User: The target is a TIGR04076 family protein from Euryarchaeota, possibly a single domain: MVGFNWSKFNLIFNEMNFMDHILLIYYGGIFLSLKCKITVLKKNLDEELAQEYCQNEVTTCPVFREGQEFITGFEKPEGFCDWAWNDIYKFVAVLLAGGNFSKDIFEGWMKDDKTMITCCTDAIRPVIFKIEKLMVEN
The starting binder is an antibody Fv: VH: EVQLVQSGAEVKKPGASVKVSCKASGYTFILFILHWVRQAPGQGLEWMGRIFPNDGKTNYAQKFQGRVTMTRDTSISTAYMELSRLRSDDTAVYYCARNRGEYWGQGTLVTVSS VL: QSVLTQPPSVSEAPRQRVTISCSGSSSKMESLKIHWYQQLPGKAPKLLIYYNDKRPAGVSDRFSGSKSGTSASLAISGLQSEDEADYYCAAWDVSLKTWVFGGGTKLTVL

Predicted structure:
């Protein structure tokens, strides 16, 4: 970042609530916020487990639609299932805090440092999510 | 009370298509799978396919692959089965059934004759 | 058409017990959960037994199911004239993603 005042940036960052504005970057007169985009990639059904353990034939998750997208910070986005949010929040938090799932202890896992693939904890009909870092212009 | 109410009997010529409807009531439509099963006169039951009403995904029996299309309209709790390129051996009663057949429609007779 | 084999007909006297068999290959039968349907003349099928031996609410305990080895059975005790119907066994084959029906058995109460 050419011409950026790092001392002023550090002062602004230190004075802000970490949870409300995890990363504000001043670049060329523009403030950027770090967010995550959550994409519903797949709705799965384990029919063998459903047949063995469920009282009835079951459908895939009735809450999410494949291709559905959410933009979020540390707070659950509107319309997101509470159960699924509790399942995936740890991965959202790591990405928002500047972490990744591709380097160091995660070497060989994700292809890049912006992405995590995970799911809700419904073992019979899990929903698969892609979580991606996103820089949003304010 | 759970009910599956099907559209009325149809007479078709060979080469035509037929679309049978199945209107569900008394339960939450998107939570249960719907199957289509047919029965030729004097014959046994034959599975044609299923639809997941929550997302519209389907699986078809191999015999009907390429000729059958199953759809639904969740706003009116109705499933549809369309069979194309009809021939005389498609003459049958067509049923919709919920999940493993705990509820069945009344059946729809489709007659294919020249 | 069906990989599940049933006798085409069975008969028995009133108040007696009858069994209807449903057989398939031993490897396939082990993994299958067998359901049974009653179809009265001119009517849609009705579920009698699911998951081999379970009865839905409202089905008489005169109807029972079992599965052993390569075979499943529907038993009907205390036979009544209103039990005259066609009976089908069926299973969902998870690997092939298809319902498999038996050919049906016509029950006559003499």
């Amino acid at each position: 970042m050419v011409g950026f005042n790092w001392s002023k940036f550090n002062l602004i960052f230190n004075e802000m609530n970490f949870m409300d504005h995890i990363l504000l970057i001043y670049y060329g007169g523009i403030f950027l916020s770090l967010k995550c985009k959550i994409t519903v990639l797949k709705k799965n059904l384990d029919e063998e487990l459903a047949q063995e353990y469920c009282q009835n034939e079951v459908t895939t998750c009735p809450v999410f639609r494949e291709g559905q997208e959410f933009i979020t910070g540390f707070e659950k986005p509107e319309g997101f299932c509470d159960w699924a949010w509790n399942d995936i929040y740890k991965f959202v938090a790591v990405l928002l805090a500047g972490g990744n799932f591709s380097k160091d202890i995660f070497e060989g896992w994700m292809k890049d440092d912006k992405t995590m693939i995970t799911c809700c904890t419904d073992a019979i009909r899990p929903v698969i999510f892609k979580i991606e870092k996103l820089m949003v212009e304010n | 009370e759970v009910q599956l109410v099907q559209s009325g009997a149809e007479v078709k010529k060979p080469g035509a298509s037929v679309k049978v409807s199945c209107k569900a009531s008394g339960y939450t439509f998107i939570l249960f799978i719907l199957h289509w099963v047919r029965q030729a006169p004097g014959q046994g039951l034959e599975w044609m396919g299923r639809i997941f009403p929550n997302d519209g995904k389907t699986n078809y029996a191999q015999k009907f692959q390429g000729r059958v299309t199953m759809t639904r309209d969740t706003s009116i709790s109705t499933a549809y089965m369309e069979l194309s390129r009809l021939r005389s051996d498609d003459t049958a009663v067509y049923y919709c059934a919920r999940n493993r057949g705990e509820y069945w429609g009344q059946g729809t007779l489709v007659t294919v004759s020249s | 058409q069906s990989v599940l084999t049933q006798p085409p007909s069975v008969s028995e006297a009133p108040r007696q017990r009858v069994t209807i068999s449903c057989s398939g290959s031993s490897s396939k039968m082990e993994s299958l959960k067998i359901h049974w349907y009653q179809q009265l003349p001119g009517k849609a099928p009705k579920l009698l037994i699911y998951y081999n031996d379970k009865r839905p609410a409202g089905v008489s305990d005169r109807f029972s199911g079992s599965k052993s080895g390569t075979s499943a059975s529907l038993a009907i005790s205390g036979l009544q004239s209103e039990d005259e119907a066609d009976y089908y066994c069926a299973a969902w084959d998870v690997s092939l993603k298809t319902w498999v029906f038996g050919g049906g058995t016509k029950l006559t109460v003499l």
Where does it sit?

Reply: On a glutamate-rich patch: a helix carrying Glu47, Glu48, Gln51 and Glu52, and a loop stretch from Cys54 to Glu66. All structures and outcomes here are computed, not measured. H: and L: mark the antibody's heavy and light chains, each numbered sequentially; unprefixed residues are the target's. Each trial is compared with the reference, the best design so far.

User: For predicted binding, is L:Y51F an upgrade or a downgrade?

Reply: A downgrade. L:Tyr51 in CDR-L2 rests against Gln51. Phenylalanine keeps the ring, yet yields no reliable pose. The hydroxyl may suit these polar surroundings, though it shows no hydrogen bond.

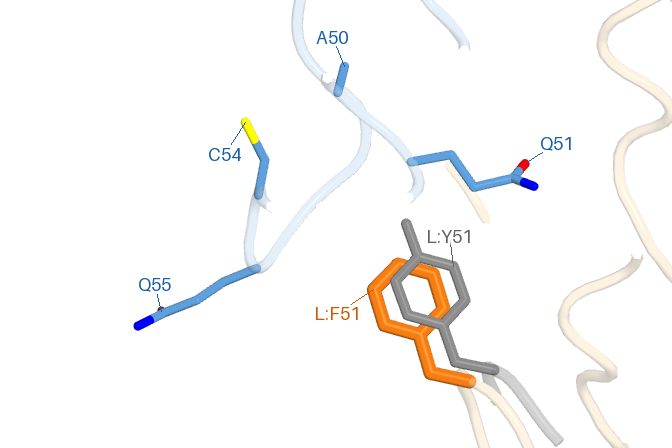
L:Y51F near target Gln51 and Gln55, with the old side chain gray, the new one orange and target residues blue. Only one of the repeated predictions is pictured each time, with dashes for its possible hydrogen bonds; the description keeps to bonds found in a majority of the models.

User: Does modelled binding get worse or better with H:D55G?

Reply: Worse, most likely. H:Asp55 in CDR-H2 hydrogen-bonds to Thr60. Glycine removes that side chain and may loosen the loop, and the complex cannot be placed confidently.

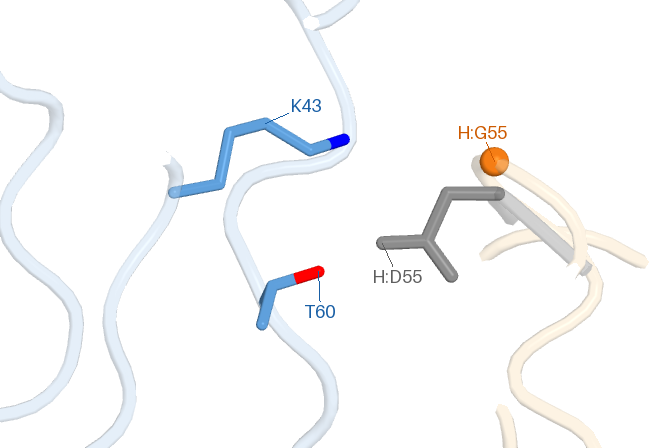
H:D55G with target Lys43 and Thr60.

User: Is H:R100Y + L:W92Y a predicted improvement?

Reply: Yes, and it becomes the reference. In CDR-H3, H:Tyr100 keeps the arginine's hydrogen bonds to the Gln55 backbone and Glu57, but packs against Asn56 instead of bonding to it. In CDR-L3, L:Tyr92 keeps the tryptophan's hydrogen bond to Glu47 and adds packing there. This trial alone cannot apportion the credit.

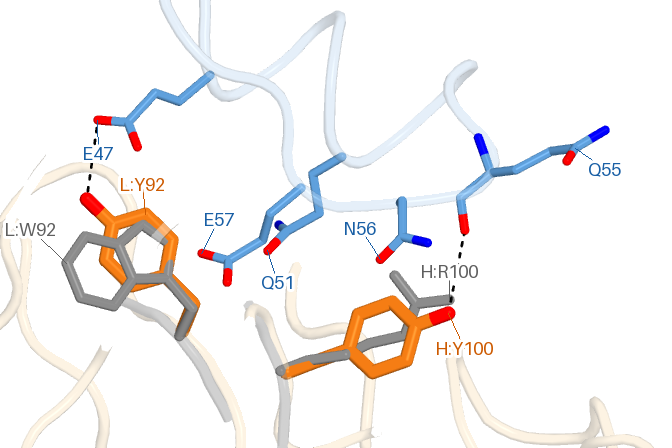
H:R100Y + L:W92Y with target Glu47, Gln51, Gln55, Asn56 and Glu57.

User: Does the reversion H:Y100R cost us anything in predicted binding?

Reply: Yes, binding is lost. Arginine packs on Glu57 and keeps the backbone bond to it, but misses the Gln55 and Asn56 contacts. So tyrosine contributes in its own right, perhaps because its ring fits the loop better.

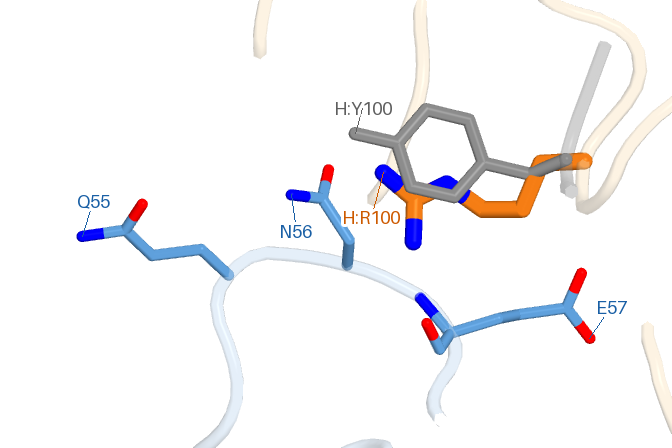
H:Y100R with target Gln55, Asn56 and Glu57.

User: Is H:N99Y an upgrade or a downgrade in the predictions?

Reply: A large downgrade. H:Asn99 in CDR-H3 hydrogen-bonds to Asn56 and the Glu57 backbone. With tyrosine, no dependable pose emerges; the ring is probably too bulky to take the small amide's place.

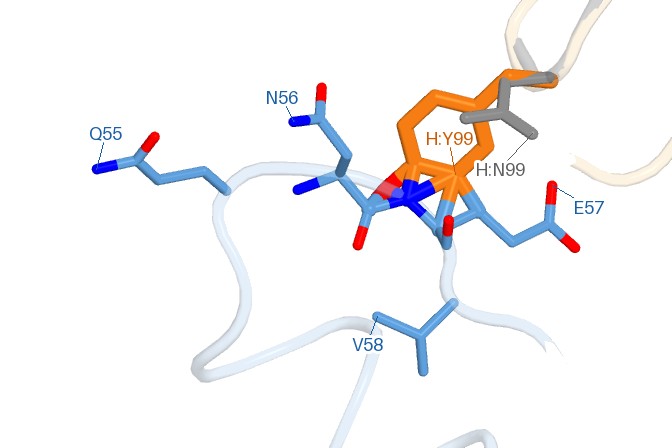
H:N99Y with target Gln55 through Val58.

User: Should we expect worse or better binding with L:Y50H?

Reply: Better, most likely, so it carries forward. This framework tyrosine only grazes Gln55, and histidine grazes Gln55 and Asn56. The gains lie elsewhere: H:Ile33 packs on Thr59, H:Tyr100 packs on Glu57, and H:Arg50 forms a salt bridge with Glu57. The smaller ring may let the antibody settle differently.

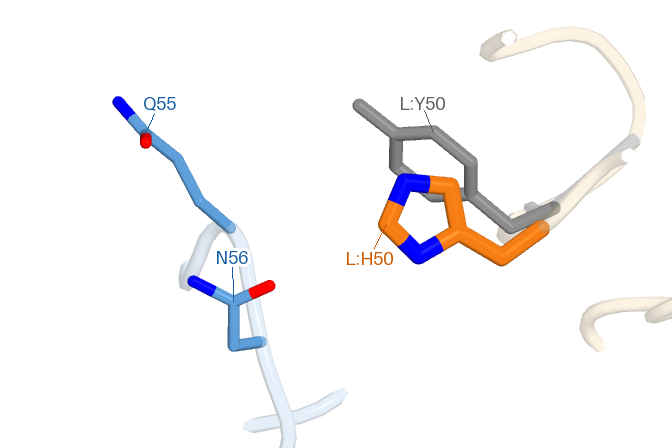
L:Y50H with target Gln55 and Asn56.

User: Is H:F32L + L:K33H expected to improve on the reference?

Reply: No, it's a big step backward, with no trustworthy pose. H:Phe32 in CDR-H1 has no stable target contact, whereas L:Lys33 in CDR-L1 packs on Gln51 and salt-bridges Glu52. Shorter, mostly neutral histidine would struggle to replace that bridge, but the leucine could also disturb its own loop.

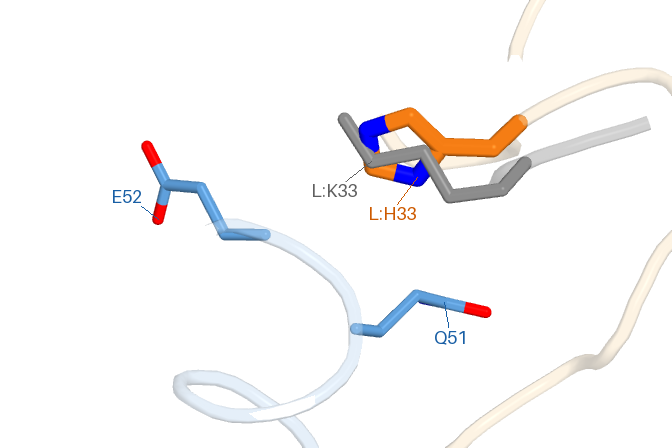
L:K33H with target Gln51 and Glu52.

User: Does H:R50H + H:Y100H cost us any modelled binding?

Reply: Yes, a great deal. H:Arg50 in CDR-H2 salt-bridges Glu47 and Glu57, while histidine there holds no lasting contact. H:His100 keeps the backbone bond to Glu57 and trades packing there for contacts with Asn56. The lost bridges are the likelier cause, though the changes come together.

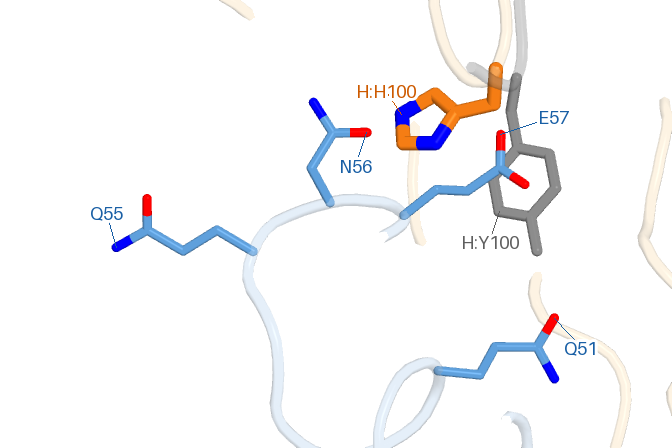
H:Y100H with target Gln51, Gln55, Asn56 and Glu57.

User: Is H:I33R a predicted upgrade or downgrade?

Reply: A downgrade. H:Ile33 in CDR-H1 packs on Glu57 and Thr59. Arginine gives up Thr59, bonds to the Val58 backbone and salt-bridges Glu47 and Glu57, but H:Arg50 loses those same bridges. The arginines seem to compete for partners.

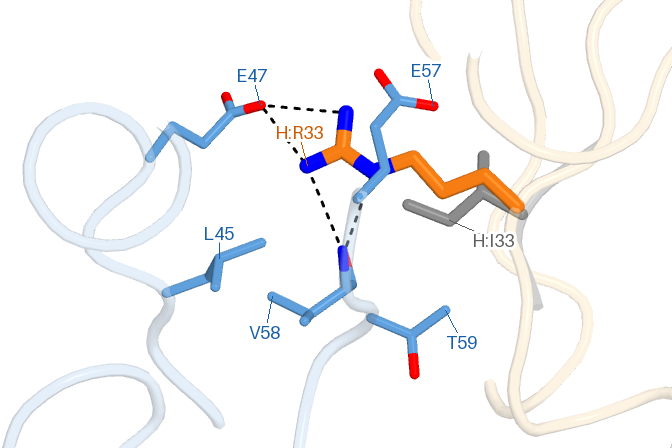
H:I33R with target Leu45, Glu47, Glu57, Val58 and Thr59.

User: With L:Y92E, does computed binding get worse or better?

Reply: Much worse, most likely, and the pose becomes uncertain. L:Tyr92 packs against and hydrogen-bonds to Glu47 and Gln51. Glutamate removes the ring and probably repels Glu47.

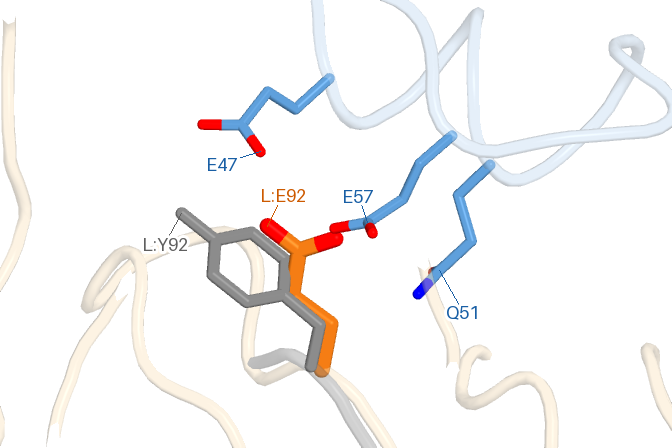
L:Y92E with target Glu47, Gln51 and Glu57.

User: Is H:F32M + H:Y100L an improvement in the predictions?

Reply: No, it's a step backward. H:Met32 just brushes Thr59, where phenylalanine had no firm contact. H:Leu100 only skims Glu57, losing the tyrosine's packing and backbone bond. Light-chain packing on Glu52 and Gln55 also goes. This fits a preference for tyrosine at H:100, but neither change is isolated.

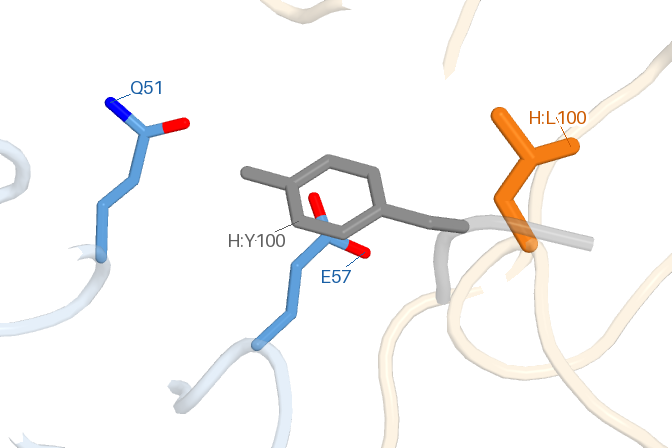
H:Y100L with target Gln51 and Glu57.

User: Does H:E102K cost us anything in expected binding?

Reply: No, it gains binding and becomes the reference. H:Glu102 in CDR-H3 hardly reaches Asn56, and lysine makes no persistent contact. Elsewhere, the backbones of H:Ile30 and H:Leu31 gain hydrogen bonds to Thr59, while H:Arg50 loses its Glu57 bridge. Reversing a negative charge near an acidic target plausibly helps from a distance.

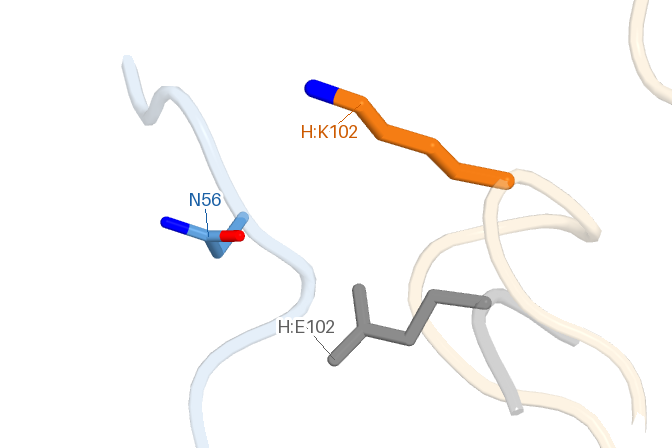
H:E102K with target Asn56.

User: Is H:N99G an upgrade or a downgrade, as modelled?

Reply: A large downgrade. H:Asn99 now hydrogen-bonds to Asn56 and the backbones of Gln55 and Glu57; glycine scarcely meets Glu57. The backbone bond from H:Ile33 to Glu57 and the bond from H:Arg98 to Asn56 also vanish. With both tyrosine and glycine faring badly, the amide's size and polarity seem to matter.

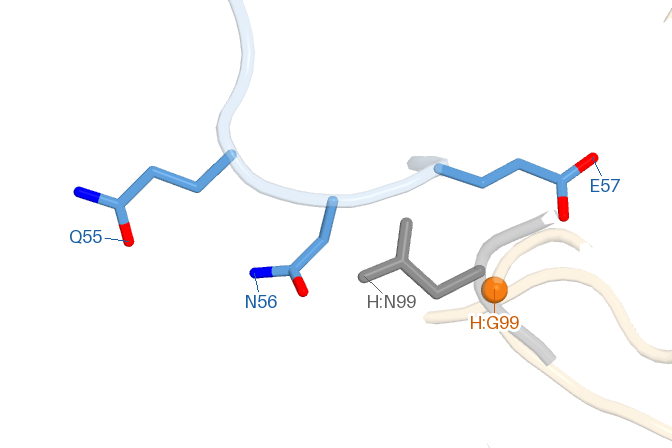
H:N99G with target Gln55, Asn56 and Glu57.

User: Is binding predicted to get worse or better with L:S31K?

Reply: Most likely neither, so the reference stays. L:Ser31 in CDR-L1 makes no consistent contact, and lysine merely brushes Glu48. Without a salt bridge, its charge apparently adds little here.

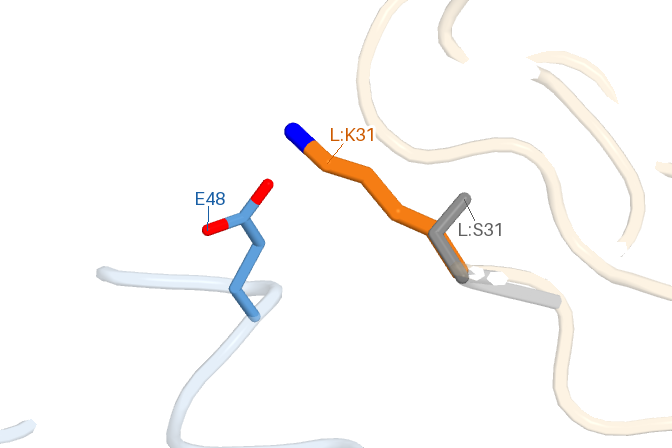
L:S31K with target Glu48.

User: Is H:R50H alone a predicted improvement?

Reply: No, it's a big step backward. The salt bridge to Glu47 disappears, histidine finds no stable partner, and H:Ile33 and H:Asn99 lose bonds to the target loop's backbone. Arginine's reach and charge appear to anchor the wider interface.

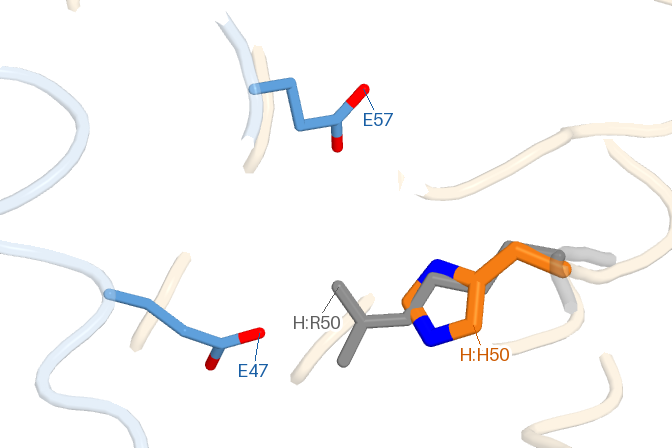
H:R50H with target Glu47 and Glu57.

User: Which design is best overall?

Reply: The one carrying H:R100Y + H:E102K + L:Y50H + L:W92Y. It is predicted to bind far better than the start, with a moderately confident interface.
Its sequence is: VH: EVQLVQSGAEVKKPGASVKVSCKASGYTFILFILHWVRQAPGQGLEWMGRIFPNDGKTNYAQKFQGRVTMTRDTSISTAYMELSRLRSDDTAVYYCARNYGKYWGQGTLVTVSS VL: QSVLTQPPSVSEAPRQRVTISCSGSSSKMESLKIHWYQQLPGKAPKLLIHYNDKRPAGVSDRFSGSKSGTSASLAISGLQSEDEADYYCAAYDVSLKTWVFGGGTKLTVL

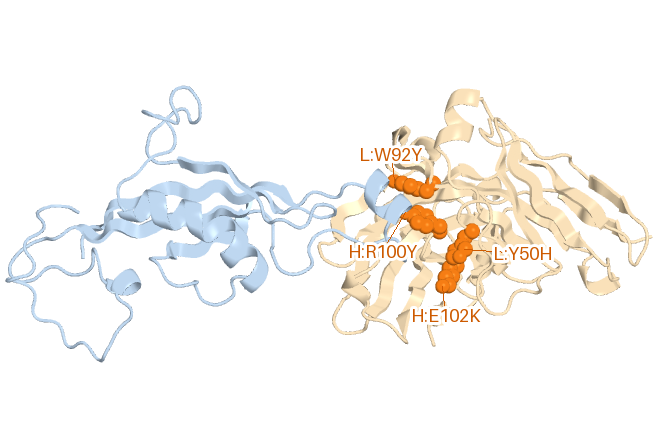
The final complex, with the target pale blue, the binder pale orange and changed side chains as orange spheres.

User: What does this target want from a binder?

Reply: The predictions favor well-placed positive charges facing its glutamates. H:Arg50 on Glu47 has the clearest support, alongside L:Lys97 on Glu47, L:Lys33 on Glu52 and H:Lys57 on Glu66. The target loop favors a compact amide at H:99 for hydrogen bonding, tyrosine at H:100 and isoleucine at H:33 for packing, and the polar H:Asp55, although its Thr60 bond does not persist in the final model. Against the helix, tyrosines suit L:51 and L:92. At the margins, histidine at L:50 and lysine at H:102 help, apparently indirectly.

The predictions argue against an acid facing Glu47, tyrosine or glycine at H:99, histidine in place of H:Arg50, and a second arginine competing for its partners.